# Substitutions at the interface of an antibody Fv with gastropod cystatin B

Target, cystatin B from Gastropoda: MCGGATEVKSATEEVQKLCNEVREALQTQAGRTFGAYKAISFRSQVVAGTNYFVKVQVDENDEHFHLRIFAPLPYTNSPPSLAGYQTGHTAASDLDYFDAK

Starting Fv: VH: EVQLVQSGAEVKKPGESLKISCKGSGYTFEKAYVGWVRQMPGKGLEWMGMIDFKFGNIYYSEKFKVQVTISADKSISTAYLQWSSLKASDTAMYYCARDQWKEDTYEDYWGQGTLVTVSS VL: DIVMTQTPLSLSVTPGQPASISCRSSQSLVDIAGETLLHWYLQKPGQSPQLLIYEVSNRYSGVPDRFSGSGSGTDFTLKISRVEAEDVGVYYCMQYHYLPATFGQGTKVEIK

Structure prediction before any mutation:
């Protein structure tokens, strides 16, 4: 592989932990508190660090957000950060690249 | 079918400039990176860097960052690798490569290579 | 940069016999999401490299099942259960865990 994002994969415990690290920032930016917060699937993209695009179920009624999370290179000692998100998705929505913010 | 077609072999002298190309045909260039890989004569593969066609973000290996310029022209689906002043040590085969998701199938494509020979 | 070290650098194999190639990274290739972006390529004589195995153990489309990959952390292995004449070439492991991506030195496989 020489560039590009990975295939869509089922979320793992590690991906859920990554989403948990940005949950407070997401709830603040979206202006709501989530009742559910379960990572469903993801893709990764290696840059200078890694972008993770994650489908997250946020309620019992098939409401999903797509998150863009940036994980910096380890030597920076900086935590992952929420780079952007999209609302209005469902379990069936395609999980594609989208711009930050 | 996706193909990556590179420009022809080049014979140059030290100090000359050069721009080689990698033209993609097929679908969905907006969602793909194109990477460049060097192979010096009789040597292994070296990743040089890559470019994102959609946003033009460029990522270099530090070894190559000041030696080459990676660029693209999205309107003609073409990526470029460019030297402002060639050295004899730039003599190598240069490959472009990319990946693409097509209908849940991962596809990995390489150009045919461009041989660059730099000699006095 | 992550250094990828392959052993052996050259391998001469009787047709129909197995071959095994080792690749070791200078640091763990497991990312924060639990992925391991370690790939194997074959460059046949006079050809561009071609992907064989992606993400440690997944065979690329069209790759025969005699090719298998395994490993974790820093140690990875490509196995060919029965080497055929068409398998001749140079095999490279490549990490895409952190940029810059880096290749191993290559392992030349020949038929004797």
């Amino acid at each position: 592989m020489c560039g590009g994002a990975t295939e869509v994969k089922s979320a793992t415990e590690e991906v859920q932990k990554l989403c948990n690290e940005v949950r407070e920032a997401l709830q603040t930016q979206a202006g709501r508190t989530f009742g559910a917060y379960k990572a469903i699937s993801f893709r990764s993209q290696v840059v200078a660090g890694t972008n993770y695009f994650v489908k997250v179920q946020v309620d019992e009624n098939d409401e999903h957000f797509h998150l863009r999370i940036f994980a910096p290179l380890p030597y920076t000692n900086s935590p992952p950060s929420l780079a952007g998100y999209q609302t209005g998705h469902t379990a069936a929505s395609d999980l594609d690249y989208f711009d930050a913010k | 079918e996706v193909q990556l077609v590179q420009s022809g072999a080049e014979v140059k002298k030290p100090g000359e400039s050069l721009k080689i190309s990698c033209k993609g045909s097929g679908y969905t260039f907006e969602k793909a990176y194109v990477g460049w890989v060097r192979q010096m004569p009789g040597k292994g593969l070296e990743w040089m860097g890559m470019i994102d066609f959609k946003f033009g973000n460029i990522y270099y290996s530090e070894k190559f960052k000041v030696q080459v310029t990676i660029s693209a022209d999205k309107s003609i689906s073409t990526a470029y690798l460019q030297w402002s002043s060639l050295k004899a040590s730039d003599t190598a085969m240069y490959y472009c490569a990319r990946d693409q998701w097509k209908e849940d199938t991962y596809e990995d494509y390489w150009g045919q290579g461009t041989l660059v020979t730099v000699s006095s | 940069d992550i250094v990828m070290t392959q052993t052996p650098l050259s391998l001469s194999v009787t047709p129909g016999q197995p071959a095994s190639i080792s690749c070791r990274s200078s640091q763990s290739l497991v990312d924060i999401a639990g992925e391991t972006l370690l790939h194997w390529y074959l460059q046949k004589p006079g050809q561009s490299p071609q992907l064989l195995i992606y993400e440690v153990s997944n065979r690329y489309s069209g790759v025969p099942d005699r090719f298998s990959g395994s490993g974790s952390g820093t140690d990875f292995t490509l196995k060919i259960s029965r080497v055929e004449a068409e398998d001749v070439g140079v095999y490279y492991c490549m990490q895409y865990h952190y940029l810059p991506a880096t290749f191993g030195q290559g392992t030349k496989v020949e038929i004797k």

The site comprises the target's N-terminal segment (Met1 to Lys9), a strand surface bearing Phe42, Ser44, Val46 and Tyr52, and neighbouring loops and helices. Binder residues carry H: (heavy) or L: (light), and target residues have no prefix. Numbering is sequential along each chain.

All structures and effects on binding are computed, and none has been measured. Each mutant is built on and compared with the working design, the best one so far.

## 1. L:Y54F/L:Y96P

L:Tyr54 grazes Glu7, while L:Tyr96 lies against Met1, Gly3 and Val46 and hydrogen-bonds to the Gly3 backbone. The variant is predicted to bind far worse and is dropped. No reliable complex emerges. Proline may distort CDR-L3, although the two substitutions are not separated.

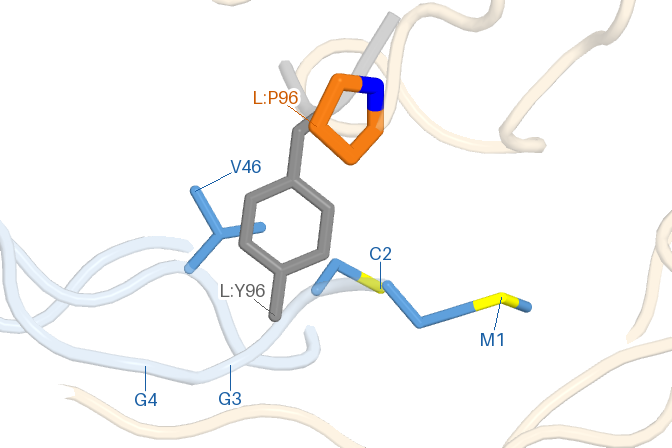
L:Y96P beside Met1, Gly3 and Val46, with the old side chain gray, the new one orange and target residues blue. The close-ups each come from a single predicted structure, whose polar contacts are dashed; the text follows the consensus of the predictions, so the two can differ.

## 2. L:E55Q

L:Glu55, in CDR-L2, forms a salt bridge with Lys9. In this mutant, predicted binding is greatly diminished, and the binding position becomes uncertain. Glutamine keeps the size but removes the charge, which suggests that pairing with Lys9 matters.

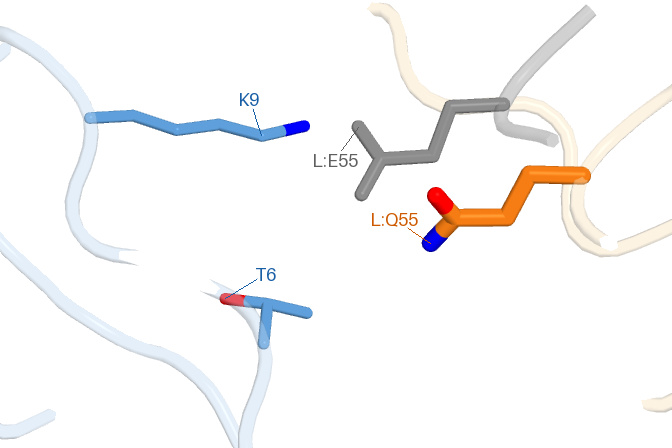
L:E55Q beside Thr6 and Lys9.

## 3. L:G34R/L:E35I

In CDR-L1, L:Gly34 brushes Glu14, and L:Glu35 pairs with Lys9, contacts Phe42 and hydrogen-bonds to Ser44. The variant is a far worse predicted binder than the working design. Its contacts cannot be assigned. Removing an acid and adding a base near Lys9 is probably unfavorable.

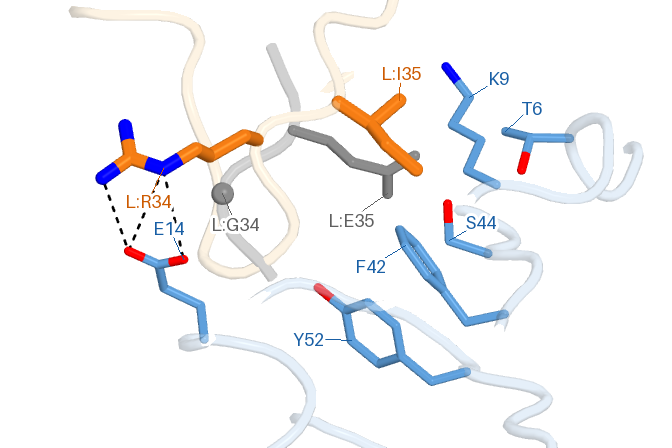
L:G34R/L:E35I with Lys9, Glu14, Phe42 and Ser44.

## 4. H:W101N/L:G34V

H:Trp101, in CDR-H3, rests on Thr6, Glu7 and Arg43, while L:Gly34 just reaches Glu14. This variant is dropped, with much weaker computed binding and no dependable structure. Valine may strain a loop shape that needs glycine, but asparagine could also contribute.

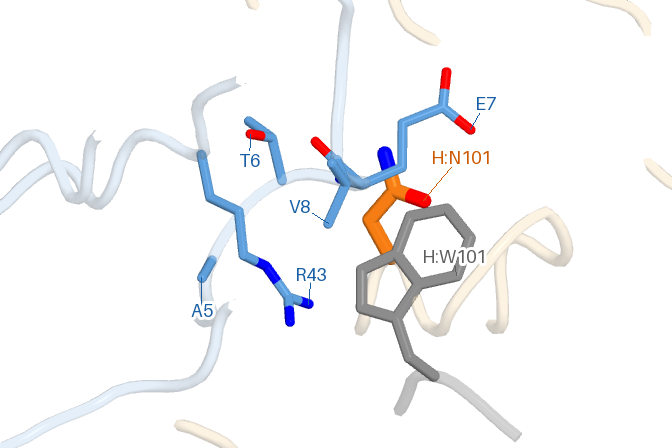
H:W101N, laid onto the earlier design's pose, near Thr6, Glu7 and Arg43.

## 5. L:E35W

This substitution alone replaces the acid that meets Lys9, Phe42 and Ser44. Predicted binding is sharply diminished, and the Fv cannot be placed with confidence. Tryptophan cannot make the salt bridge and may be too bulky here.

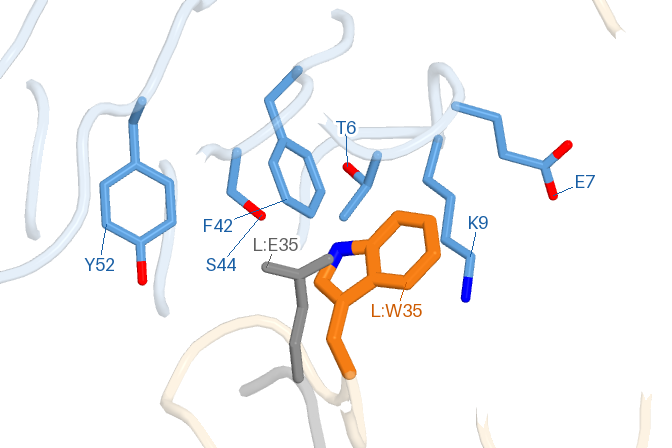
L:E35W with Lys9, Phe42 and Ser44.

## 6. H:D108G/L:L37V

H:Asp108 has marginal contact with Met1, as L:Leu37 does with Thr6 and Val46. The variant is modelled as a far worse binder than the working design, with an unresolved interface. Such slight contacts do not explain the loss, though either residue may support its loop's shape.

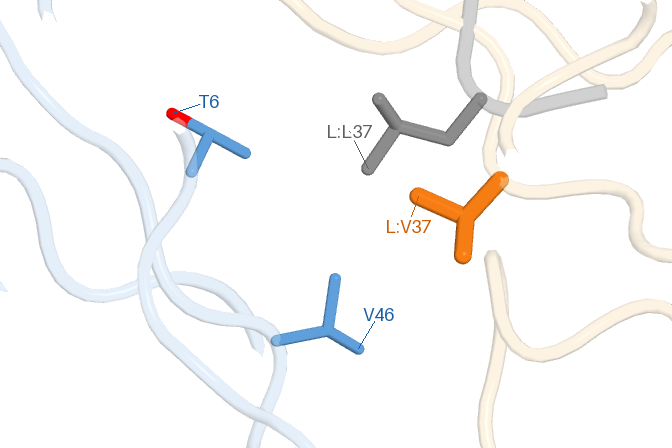
L:L37V near Thr6 and Val46.

## 7. L:D31N

L:Asp31, in CDR-L1, hydrogen-bonds to Tyr52. The variant is predicted to bind better and becomes the working design. L:Asn31 now rests against Tyr52, while L:Ile32 gains a backbone hydrogen bond to Tyr52 and contact with Leu18. L:Glu35 adds a bond to Thr6, and L:Ala33 loses one to Thr12. A neutral amide probably suits this partly hydrophobic patch better than a charge does.

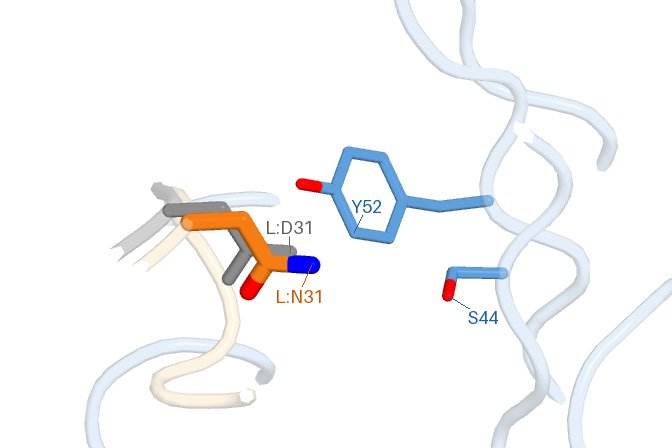
L:D31N beside Ser44 and Tyr52.

## 8. H:W101S

H:Trp101 now covers Ala5 to Glu7 and Arg43, and hydrogen-bonds to the Thr6 backbone. Predicted binding is preserved, and the working design stands. Serine bonds to the Ala5 and Glu7 backbones and, through its own backbone, to Arg43, while H:Tyr33 loses Gln45. The new polar contacts may offset the missing ring.

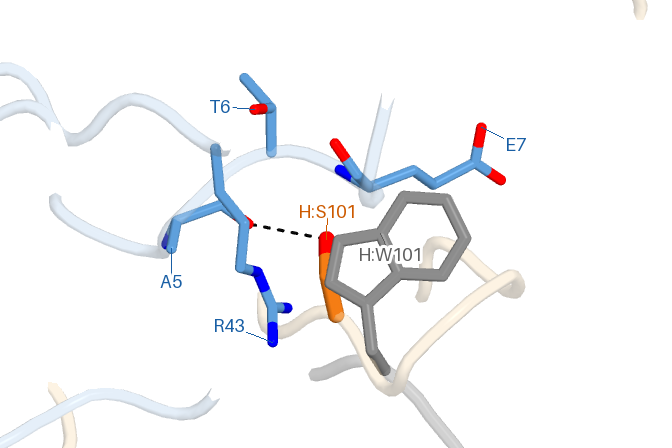
H:W101S with Ala5, Thr6, Glu7 and Arg43.

## 9. H:D99W/L:H97L

H:Asp99, in CDR-H3, contacts Met1 and hydrogen-bonds to the Gly4 backbone, while L:His97 skims Val46 and Thr50. The variant is a worse predicted binder than the working design. Tryptophan meets Met1, Cys2 and Gly4, bonding to Gly4 through its backbone. Leucine stays peripheral, and L:Asn31 loses Tyr52. Added bulk may be a poor exchange for an acid beside the target's N-terminus.

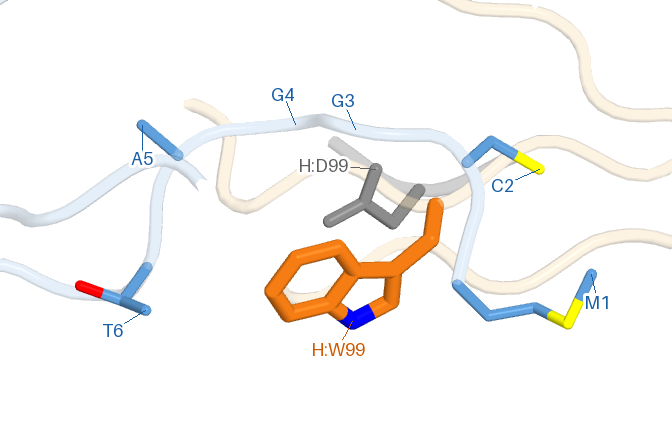
H:D99W along Met1 to Thr6.

## 10. H:D99L/L:I32Y

H:Asp99 engages Met1 and Gly4, and L:Ile32 touches Leu18 and Tyr52. The variant is expected to bind worse and is dropped. L:Tyr32 keeps Tyr52 and trades Leu18 for Ala71 and Pro80, while H:Leu99 hardly reaches the N-terminal segment. The lost Gly4 hydrogen bond is a plausible cause, but neither substitution is isolated.

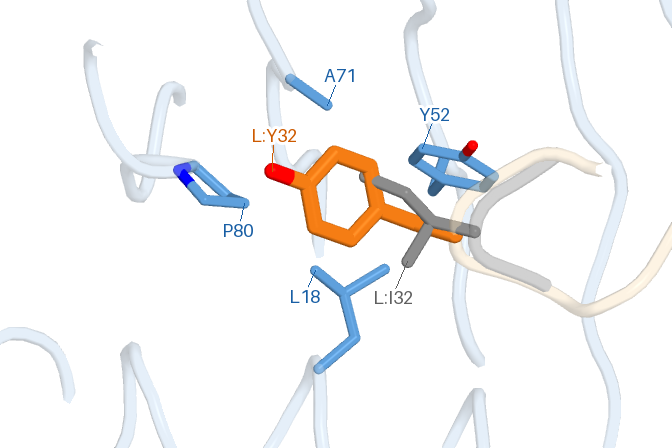
L:I32Y among Leu18, Tyr52, Ala71 and Pro80.

## 11. L:I32L

L:Ile32 contacts Leu18 and Tyr52, and its backbone bonds to Tyr52. Predicted binding is enhanced, and this mutant becomes the working design. Leucine keeps both Tyr52 interactions but leaves Leu18, and L:Ala33 regains its backbone bond to Thr12. Moving the side-chain branch away from the backbone may let CDR-L1 settle more comfortably.

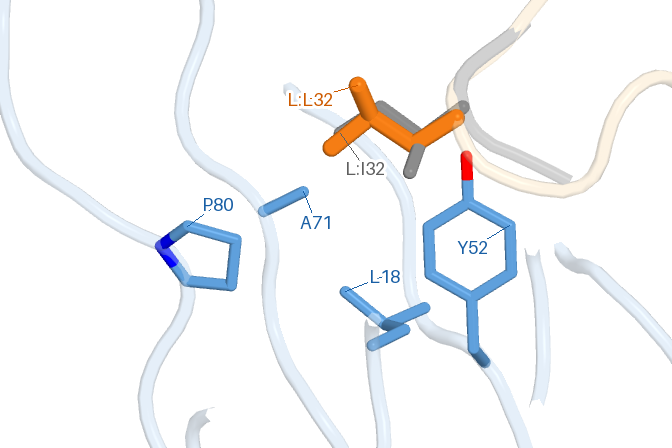
L:I32L among Leu18, Tyr52, Ala71 and Pro80.

## 12. H:K102T/L:Y96M

H:Lys102 has no consistent target contact, while L:Tyr96 now touches Cys2, Gly3 and Val46. The variant is predicted to bind about as well as the working design, which is retained. Threonine stays unengaged and methionine meets Met1 and Cys2. H:Tyr33 and H:Asp99 gain Cys2, while L:Ala33 loses its Thr12 bond. A long hydrophobic side chain apparently can stand in for the ring.

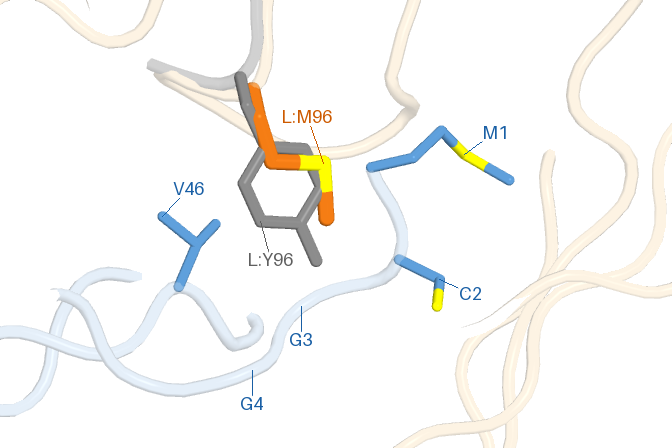
L:Y96M with Met1, Cys2, Gly3 and Val46.

## 13. L:A33I

L:Ala33 sits against Phe42 and Tyr52, its backbone bonded to Thr12. The variant is dropped, with far weaker predicted binding. Isoleucine additionally reaches Glu14 and Val15, but L:Asn31 loses Tyr52, and the bonds from L:Leu32 to Tyr52 and L:Glu35 to Thr6 disappear. The larger side chain probably wedges the loop out of place.

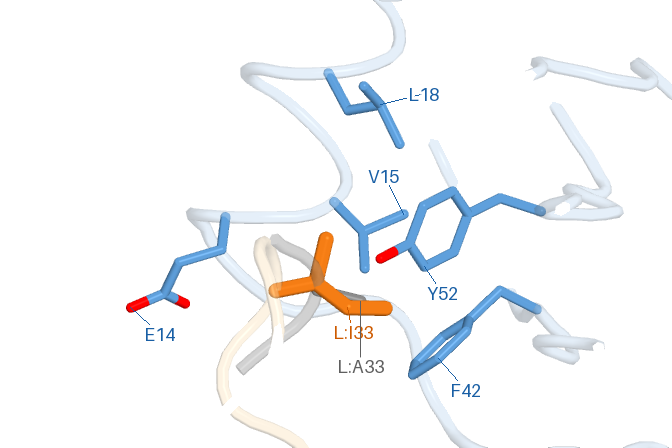
L:A33I with Glu14, Val15, Phe42 and Tyr52.

## 14. L:N31R/L:Y96T

L:Asn31 contacts Tyr52, and L:Tyr96 contacts Cys2, Gly3 and Val46. Computed binding is greatly diminished, leaving no trustworthy arrangement to inspect. Arginine may crowd Tyr52, threonine may be too short to reach the N-terminal segment, or both.

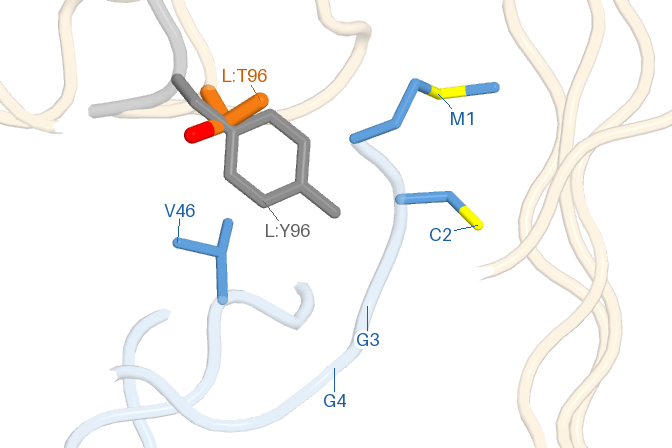
L:Y96T with Cys2, Gly3 and Val46.

## 15. H:Y33L/L:L32M

H:Tyr33, in CDR-H1, lies on Gly3, Gly4 and Gln45 and hydrogen-bonds to Gln45, while L:Leu32 engages Tyr52. The variant is a worse predicted binder than the working design. H:Leu33 keeps only Gly3. L:Met32 adds Leu18 and Pro80, but L:Ala33 loses its Thr12 bond. Reduced CDR-H1 contact or a shifted CDR-L1 could be responsible.

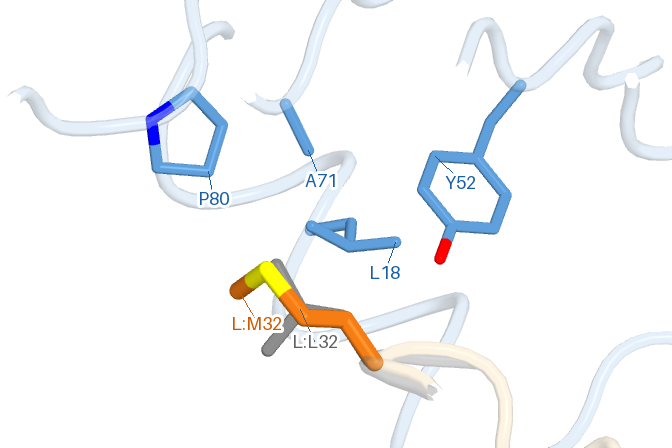
L:L32M among Leu18, Tyr52 and Pro80.

## 16. H:W101G/H:D108E

In the working design, H:Trp101 only grazes Ala5 and Arg43, and H:Asp108 hydrogen-bonds to the Met1 backbone. The variant is predicted to bind better and is carried forward. The H:Gly101 backbone bonds to Arg43 and the Ala5 backbone, and H:Lys102 gains a main-chain bond with Val8. H:Glu108 scarcely reaches Met1, and H:Glu103 approaches the like-charged Asp94. Glycine may let CDR-H3 lie closer to the target's backbone, though the gain belongs to the pair.

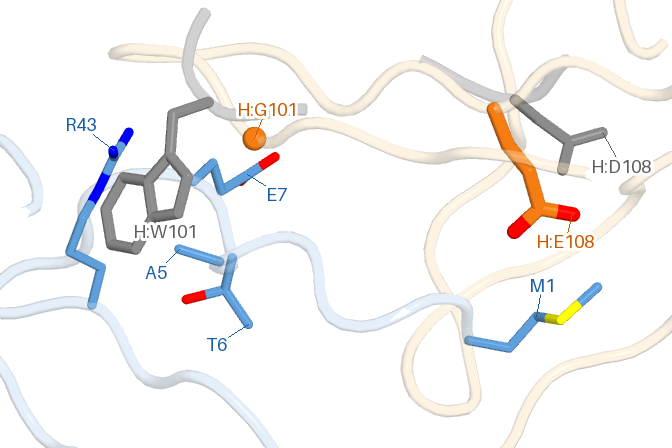
H:W101G/H:D108E with Met1, Ala5 and Arg43, the old binder laid onto the new pose.

## 17. H:Y33R

H:Tyr33 now rests on Cys2 and Gly3. Predicted binding is preserved, and the working design is unchanged. Arginine contacts Gly3 and bonds to its backbone, while L:Tyr96 loses a bond to Met1. These changes may roughly cancel.

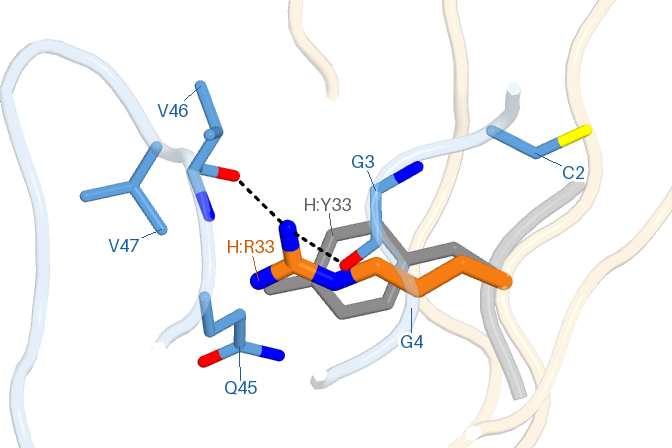
H:Y33R near Cys2, Gly3 and Gln45.

## The final design and the target's preferences

The best design is mutant 16, which carries H:W101G/H:D108E/L:D31N/L:I32L and is predicted to bind far better than the start.

Final Fv: VH: EVQLVQSGAEVKKPGESLKISCKGSGYTFEKAYVGWVRQMPGKGLEWMGMIDFKFGNIYYSEKFKVQVTISADKSISTAYLQWSSLKASDTAMYYCARDQGKEDTYEEYWGQGTLVTVSS VL: DIVMTQTPLSLSVTPGQPASISCRSSQSLVNLAGETLLHWYLQKPGQSPQLLIYEVSNRYSGVPDRFSGSGSGTDFTLKISRVEAEDVGVYYCMQYHYLPATFGQGTKVEIK

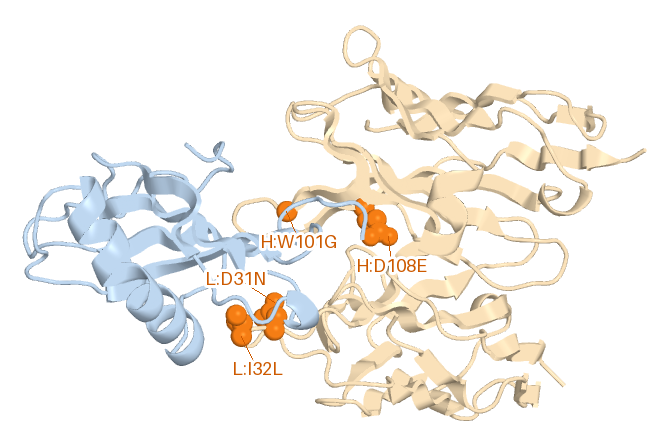
The final complex, with the target pale blue, the binder pale orange and side chains that differ from the start as orange spheres.

The predictions favor acids at L:35 and L:55 to pair with Lys9. Around Phe42 and Tyr52, they favor neutral asparagine at L:31, leucine at L:32 and a small alanine at L:33. L:Tyr98 and L:Leu99 also cover hydrophobic surface, but neither is varied.

Along the N-terminal segment, the predictions favor hydrogen bonds to the target's backbone, as made by H:Asp99 and the main chain of H:101 to H:103. H:101 needs no ring, since serine is tolerated and glycine is favored together with H:Glu108. H:33 accepts tyrosine or arginine, and paired substitutions suggest that L:96 needs a sizeable side chain such as tyrosine or methionine.

The changes to avoid are removing either Lys9 partner, adding bulk at L:33 and, less certainly, replacing L:Gly34 or making H:99 hydrophobic. Extra contact is not expected to help when it costs a loop its hydrogen bonds.